Target, a VOC domain-containing protein from Streptomyces: MSNPATHGEIHAKDADALQRFYTAAFGWEVQDVVDGAYHVLADPDADRGILHVGVGRAPQDRAGHLTFYVEVDDPAAVLEQIERLGGRTVRPPARMGTGPTLALFEDPEGHVIGLVERH

Starting nanobody binder, numbered sequentially along its chain: QVQLQESGGGLVQPGGSLRLSCAASGRTFNIIAMSWFRQAPGKEREFVAVALAGGGGTFYADSVQGRFTVSRDDAKNTVYLQMNSLKPEDTAVYYCAIEQLTPELEVLEYWGQGTQVTVSS

A model of the two together, with the target as the first chain:
Amino acid sequence: MSNPATHGEIHAKDADALQRFYTAAFGWEVQDVVDGAYHVLADPDADRGILHVGVGRAPQDRAGHLTFYVEVDDPAAVLEQIERLGGRTVRPPARMGTGPTLALFEDPEGHVIGLVERH
Amino acid sequence: QVQLQESGGGLVQPGGSLRLSCAASGRTFNIIAMSWFRQAPGKEREFVAVALAGGGGTFYADSVQGRFTVSRDDAKNTVYLQMNSLKPEDTAVYYCAIEQLTPELEVLEYWGQGTQVTVSS
């Protein structure tokens, strides 16, 4: 057995705007909209164990709390797009010797998300 | 203001095992990465392994993949490195390091003093 289904969740003040940020930033697609208010996003190119990310209205998230990491081919390029879309870089790409390259950003509502470079 | 205490190093024969641990104490916030590096005499410090917070997974240098396992215990702010099938080439000083994210969104990095691992007959 490889992996069970794993879901991340983002508590948005404006779920429509925030899900558009994530679809634009990562190319994720809306898989489902529950009760017209909760958007289930996934990477359309995954062919096994898909991470689903729900974006729905909620009162607030805690400042400075890392939500999850997203695996990307080029963290620097993603950060450029994130900033154009209204996010902010918290930590630019940094490589751990011969290990992974990591970065952090804030989405437009202040959620902290990590990036890890796909190798 | 964060202190890292490494332990578990020592002398071991080839093929043996050791488990390193490193506990973080002091004023800690969101520890987003806990990692191990090593430095052999006359060589540059090299990455060994990292355990990421938030389901980000674990990553290893090619030279240790399949032999070493990194894990973390967030309740104790402790990272472990289980080292199996040790080779003379694994002889080095092993350092732990952490990164934490403050409420002000600063990433702070801390390093331990290192623990010696020697693999020899």
């Amino acid at each position: 057995m490889s992996n069970p289904a794993t879901h991340g969740e983002i508590h948005a003040k404006d779920a429509d705007a925030l899900q558009r940020f994530y679809t634009a930033a990562f190319g994720w697609e809306v898989q489902d909209v529950v009760d017209g208010a909760y958007h289930v996003l996934a990477d359309p190119d995954a062919d096994r164990g898909i991470l689903h990310v729900g974006v729905g209205r909620a009162p607030q998230d805690r400042a400075g709390h890392l939500t999850f990491y997203v695996e990307v081919d080029d963290p620097a390029a993603v950060l450029e797009q994130i900033e154009r879309l209204g996010g902010r870089t918290v930590r630019p790409p940094a490589r751990m010797g011969t290990g992974p390259t990591l970065a952090l950003f804030e989405d437009p509502e202040g959620h902290v998300i990590g990036l890890v470079e796909r190798h | 203001q964060v202190q890292l205490q490494e332990s578990g190093g020592g002398l071991v024969q080839p093929g043996g095992s050791l488990r390193l641990s490193c506990a973080a104490s002091g004023r800690t916030f969101n520890i987003i990465a806990m990692s191990w590096f090593r430095q052999a005499p006359g060589k540059e410090r090299e990455f060994v392994a990292v355990a990421l917070a938030g389901g980000g997974g674990t990553f290893y240098a090619d030279s240790v993949q399949g032999r070493f396992t990194v894990s973390r215990d967030d309740a104790k702010n402790t990272v472990y490195l289980q080292m199996n099938s040790l080779k003379p080439e694994d002889t080095a000083v092993y350092y732990c390091a952490i990164e934490q994210l403050t409420p002000e969104l600063e990433v702070l990095e801390y390093w331990g003093q290192g623990t010696q691992v020697t693999v020899s007959s």

The site lies mostly on the target's strands. The binder's framework residues F37 and F47 meet target M96, while CDR2 covers target Y69, P100, L102 and V116. CDR3 reaches target V90, R91, E106 and V112, and the backbone of I32 in CDR1 hydrogen-bonds to target Y69. All structures here are computer models, and their effects on binding are predicted rather than measured. Each candidate carries replacements made in the running best, initially the starting binder.

Is L101A predicted to compromise binding relative to the starting design?

Result: Yes, it compromises it. In CDR3, L101 rests against target V112. Alanine probably cannot reach that nonpolar surface, although the candidate has no reliable pose in which to check.

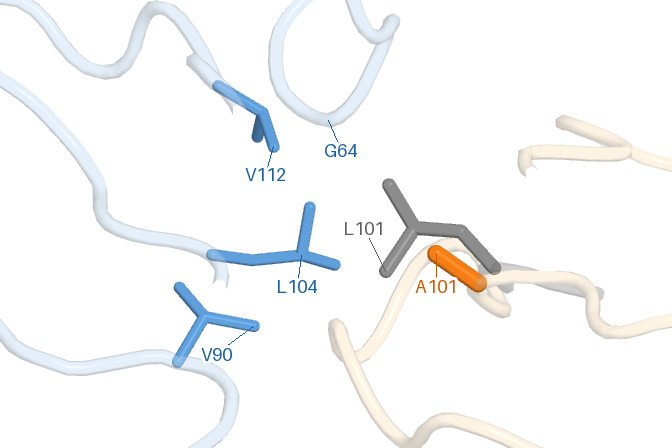
Binder replacement L101A near target V90, L104 and V112, with the old side chain gray, the new one orange and target residues blue. Only one of the repeated predictions is pictured each time, with dashes for its possible hydrogen bonds; only those that persist from model to model count as bonds in the text.

Evaluate G54S: is it a better, worse or equivalent predicted binder?

Result: Equivalent. G54 in CDR2 only skims target L66 through Y69. Serine adds a hydrogen bond to the backbone of target L66, perhaps worth little more than the bond to water it displaces. Glycine stays.

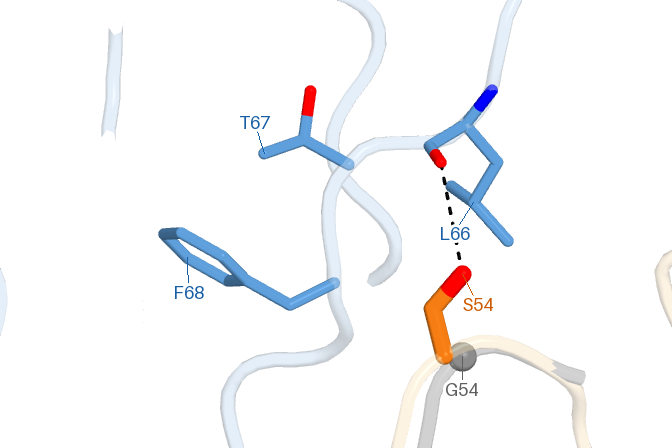
G54S beside target L66, T67 and F68.

Is N30D predicted to strengthen or weaken binding?

Result: Predicted to strengthen it greatly. N30 in CDR1 hardly engages target G64, H65 and L66. Aspartate lies against target H65 and hydrogen-bonds both to it and to the L66 backbone, while binder L101 also gains contact with H65. A carboxylate is a strong hydrogen-bond acceptor, which may suit this histidine-bearing stretch. This candidate becomes the running best.

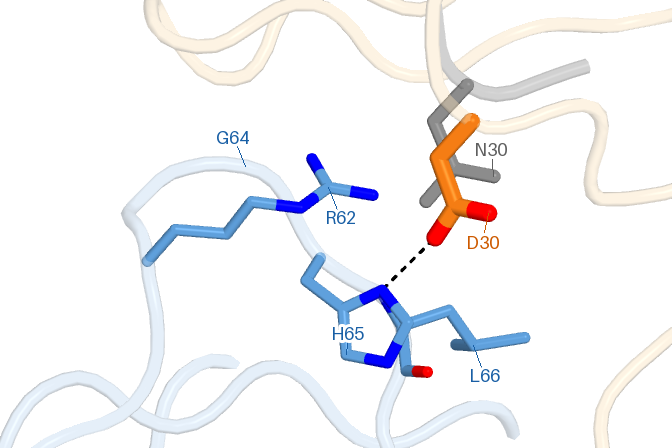
N30D with target G64, H65 and L66.

True or false: G54L with L105N is predicted to bind less tightly than the running best.

Result: True, much less tightly. Leucine at 54 meets target L66 and T67. In CDR3, asparagine gives up L105's packing with target V90 and E106, instead touching V112 and hydrogen-bonding to E106 and the G64 and G110 backbones. Binder L52 loses target V116. Burying a polar amide may be costly, but the two effects cannot be separated.

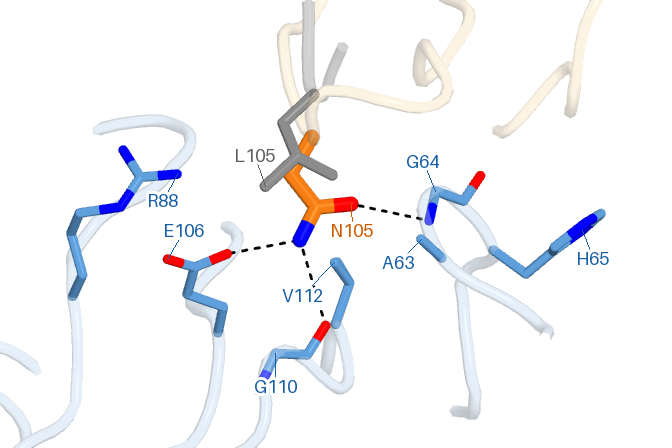
L105N among target G64, E106, G110 and V112.

Is L101T expected to compromise binding?

Result: Yes, severely. L101 sits against target G64, H65 and V112, whereas threonine merely grazes target G64 and L104. As with alanine, a shorter side chain seems unable to fill the space.

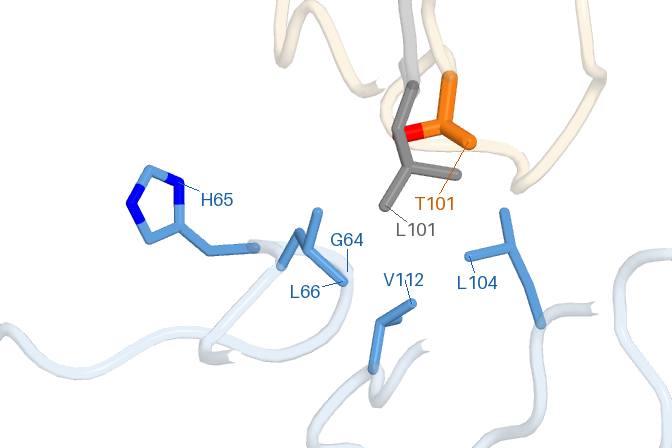
L101T near target G64, H65, L104 and V112.

Evaluate G57L with V107I: better, worse or equivalent in predicted binding?

Result: Better. G57 in CDR2 has no lasting contact, but leucine reaches target R48, G49, Y69 and E71. In CDR3, isoleucine keeps valine's contact with target R91 and adds L104. The pose moves: binder T58 gains a backbone hydrogen bond to target R48, and binder D30 trades its bonds to target H65 and L66 for one to T67. Extra buried nonpolar surface plausibly helps, though neither replacement can claim the gain alone. Both enter the running best.

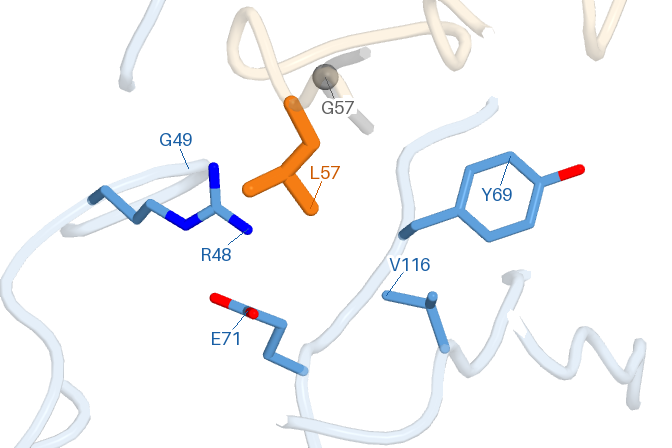
G57L with target R48, G49, Y69 and E71.

Should D30H with L52Q strengthen or weaken predicted binding?

Result: It weakens it greatly, and no dependable pose emerges. Previously D30 bonds to target T67, and L52 in CDR2 nestles against target Y69, L102 and V116. Losing the carboxylate or placing an amide on that hydrophobic patch could each be responsible.

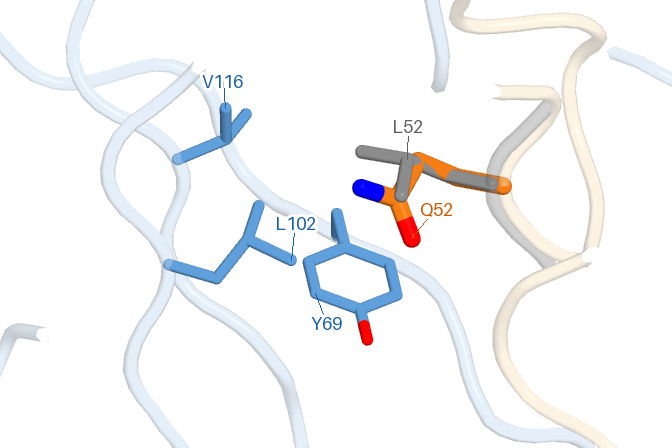
L52Q laid onto the earlier design's pose, with target Y69, L102 and V116.

True or false: L101F is modelled as binding less tightly than the running best.

Result: True, by a wide margin. Phenylalanine keeps leucine's contact with target V112 and adds V90 and L104. However, binder T58 loses its bond to target R48, and binder D30 switches from target T67 back to H65 and L66. With smaller residues also faring badly, the position seems to need leucine's shape and not just more bulk.

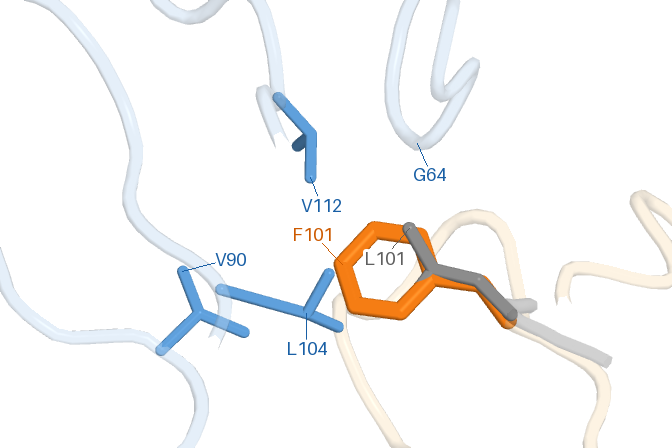
L101F against target V90, L104 and V112.

Does L57V compromise predicted binding?

Result: Yes, it does. Leucine spans target R48, G49, Y69 and E71, but valine only brushes E71. Binder D30 also loses target T67, and binder I32 trades target L104 for L66. Leucine's extra reach appears to matter here.

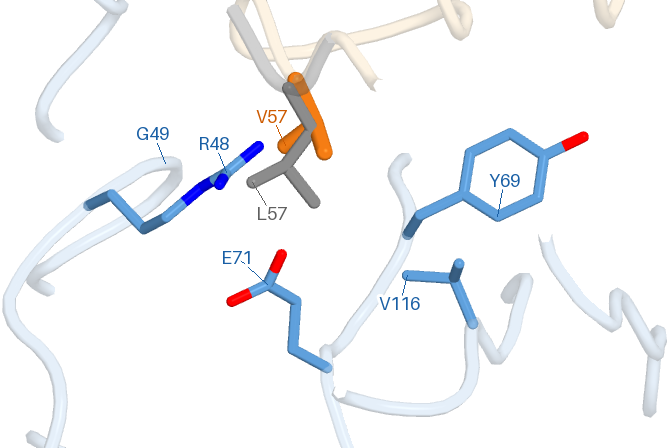
L57V near target R48, G49, Y69 and E71.

Evaluate D30Y with A53L: is the predicted binder better, worse or equivalent?

Result: Far worse. Tyrosine exchanges D30's bond to target T67 for packing and a backbone bond at L66. A53 in CDR2 lightly touches target T67, F68 and Y69, whereas leucine presses against L66, F68 and Y69. The binder shifts, breaking I32's backbone bond to target Y69, and its L52 and L57 lose target V116 and R48 respectively. Either larger side chain might be pushing it out of place.

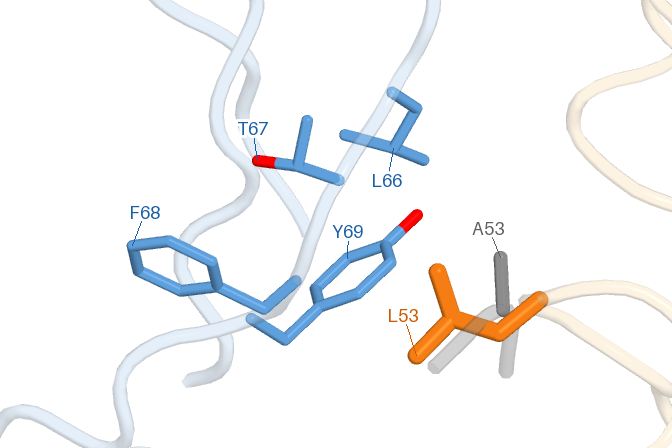
A53L against target L66, F68 and Y69.

Is A53S with E99T predicted to strengthen or weaken binding?

Result: Predicted to weaken it sharply. Serine, like alanine, makes only glancing contact. In CDR3, E99 forms a salt bridge with target R91, while threonine finds no stable partner. Binder D30, F47 and L57 also lose contacts. The missing charge is a likely cause, though this pair does not isolate it.

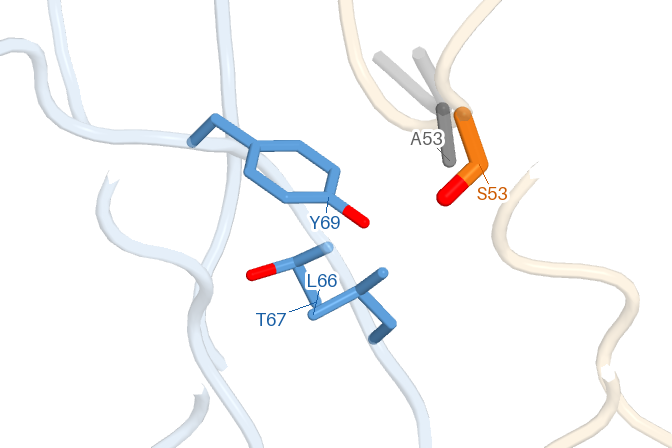
A53S near target L66, T67 and Y69.

True or false: E99A is expected to bind less tightly than the running best.

Result: True, far less tightly. Alanine abandons the salt bridge to target R91 and makes no lasting contact of its own. Binder F47 loses target M96, and binder D30 and I32 lose target T67 and L104. The charge pair may therefore help seat the wider interface.

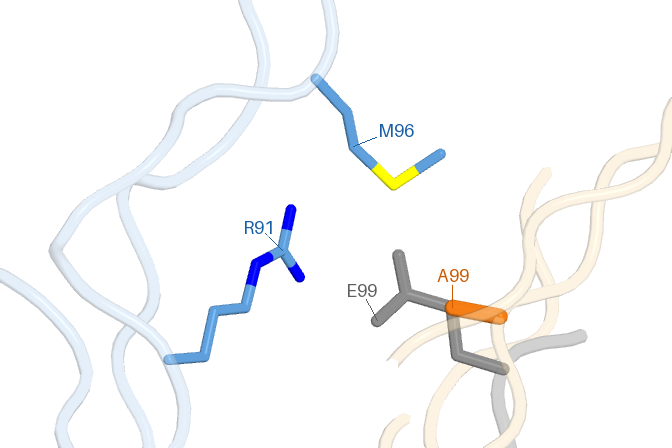
E99A with target R91 and M96.

Is D30S with G54R predicted to compromise binding?

Result: Yes, heavily. Serine lacks D30's bond to target T67 and just skims H65 and L66. Arginine lies against target T67, which glycine only grazes. As the pose changes, binder F47 leaves target M96, and binder L57 leaves target R48 and Y69. The lost bond, the added bulk or both may be at fault.

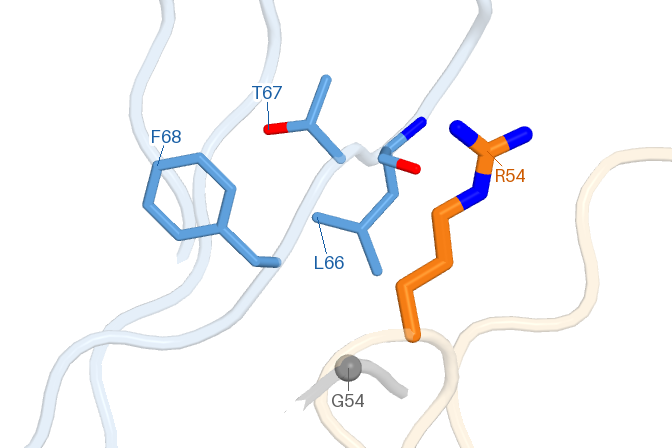
G54R beside target L66, T67 and F68.

Evaluate A53L alone: better, worse or equivalent by prediction?

Result: Much worse. Leucine again replaces alanine's light touch with packing against target L66, F68 and Y69. The binder again moves, losing I32's backbone bond to target Y69, along with I32's contact with target L104 and D30's bond to target T67. This replacement is harmful without D30Y, probably because there is too little room.

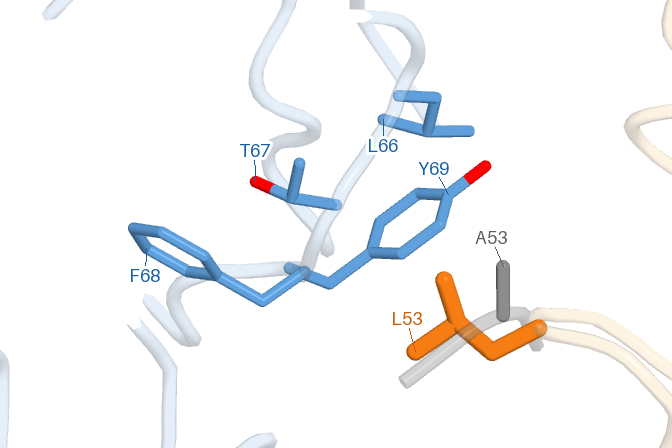
A53L alone, with target L66, T67, F68 and Y69.

Will L52V strengthen or weaken modelled binding?

Result: It weakens it greatly. Valine retains target Y69 but misses L102 and V116. The pose slips, bringing binder A53 against target Y69 and breaking the hydrogen bonds of binder D30 and I32. Hydrophobicity alone seems insufficient without leucine's length.

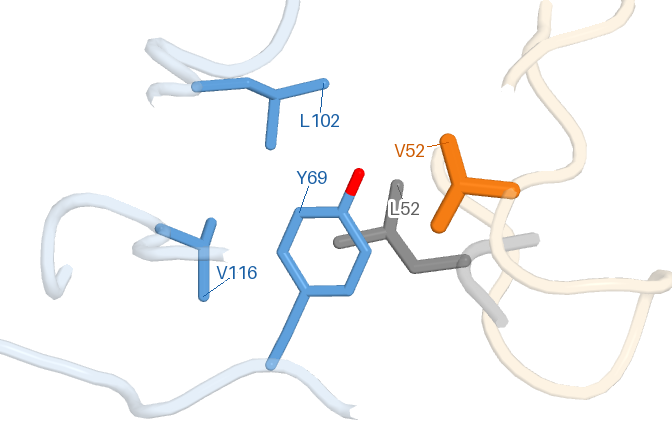
L52V with target Y69, L102 and V116.

True or false: G55L with T58N is predicted to bind less tightly than the running best.

Result: True, much less tightly. In CDR2, G55 passes close to target A5, G49 and I50, and leucine makes firmer contact with I50. Asparagine, however, loses T58's backbone bond to target R48, and binder L57 loses R48 too. Either replacement could be reshaping the loop.

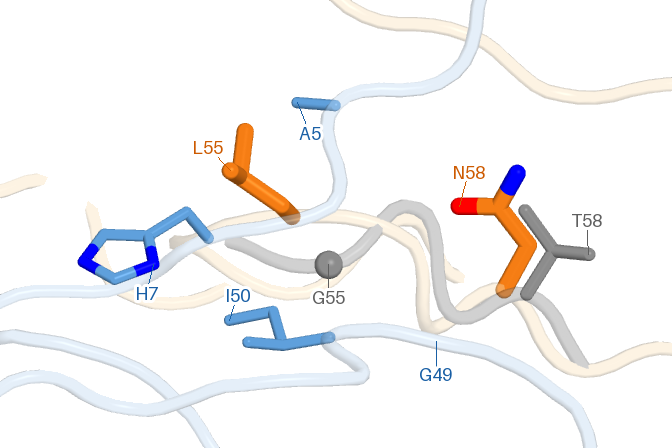
G55L and T58N near target A5, G49 and I50.

Does G54N compromise the predicted binding of the running best?

Result: Yes, badly. Glycine lightly touches target I50, T67 and F68, while asparagine, in a changed pose, only grazes H65. Binder D30 and I32 lose target T67 and L104. The contacts do not fully explain so large a drop. Since serine is tolerated in the starting design, the limit may be size.

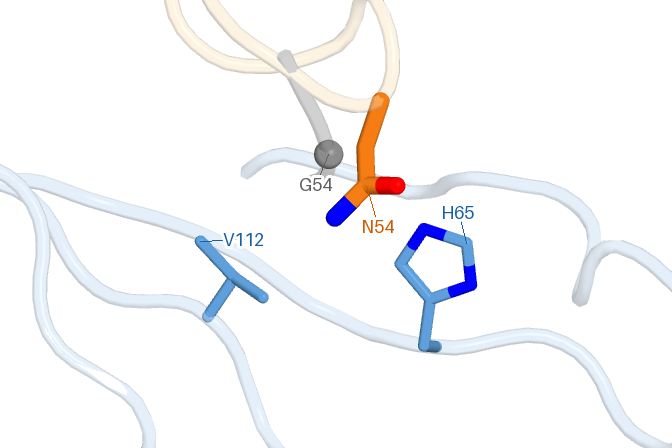
G54N with target H65 and V112, the old binder laid onto the new pose.

Evaluate L101Q with L105E: a better, worse or equivalent predicted binder?

Result: Far worse, with no trustworthy pose. Both leucines contact target V112, and L105 also meets V90. Polar groups probably suit these valines poorly, and the glutamate might be repelled by nearby target E106, but their contributions are unresolved.

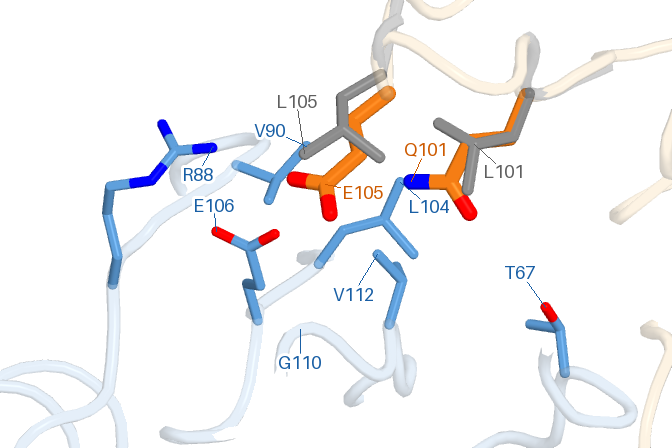
L101Q and L105E laid onto the earlier design's pose, with target V90, E106 and V112.

Is E99Q predicted to strengthen or weaken binding?

Result: Predicted to weaken it greatly. Glutamine leans on target M96 in place of the salt bridge to R91. The pose moves, and binder D30, I32 and F47 lose the same contacts as with alanine. Because glutamine keeps roughly glutamate's shape, the negative charge appears to be what counts.

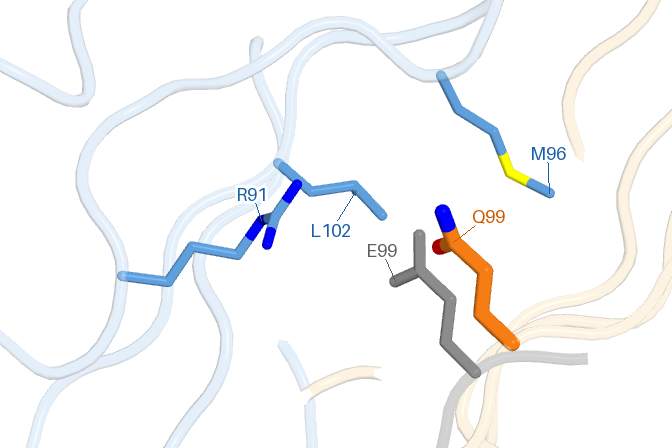
E99Q near target R91, M96 and L102.

The best design overall carries N30D, G57L and V107I: QVQLQESGGGLVQPGGSLRLSCAASGRTFDIIAMSWFRQAPGKEREFVAVALAGGGLTFYADSVQGRFTVSRDDAKNTVYLQMNSLKPEDTAVYYCAIEQLTPELEILEYWGQGTQVTVSS

It is predicted to bind far better than the starting design, with moderate confidence in the modelled interface.

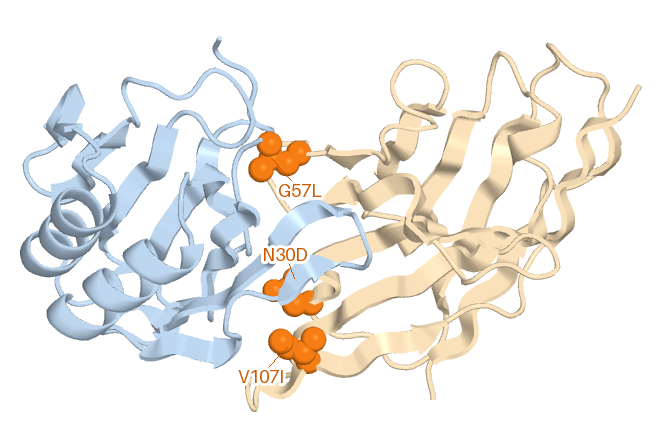
The final complex, with the target pale blue, the binder pale orange and the side chains at D30, L57 and I107 as orange spheres.

The predictions favor a hydrophobic interface held by well-placed polar contacts. On the binder, they favor glutamate at 99 opposite target R91 and aspartate at 30 near target H65 through T67. Leucine suits 52 against target Y69, L102 and V116, 57 against target R48, G49, Y69 and E71, and 101 against target V112. Binder L105 and I107 supply further nonpolar contact, though neither is tested alone. Binder F37, F47, V50 and F59, never varied, cover the target's M96 and P100 region.

The predictions argue against neutralizing binder position 99, shortening the leucines at 52, 57 or 101, putting an aromatic ring at 101, and adding bulk at 53 or 54. Extra contacts tend not to pay when they come at the cost of the backbone hydrogen bonds from binder I32 to target Y69 or from binder T58 to target R48.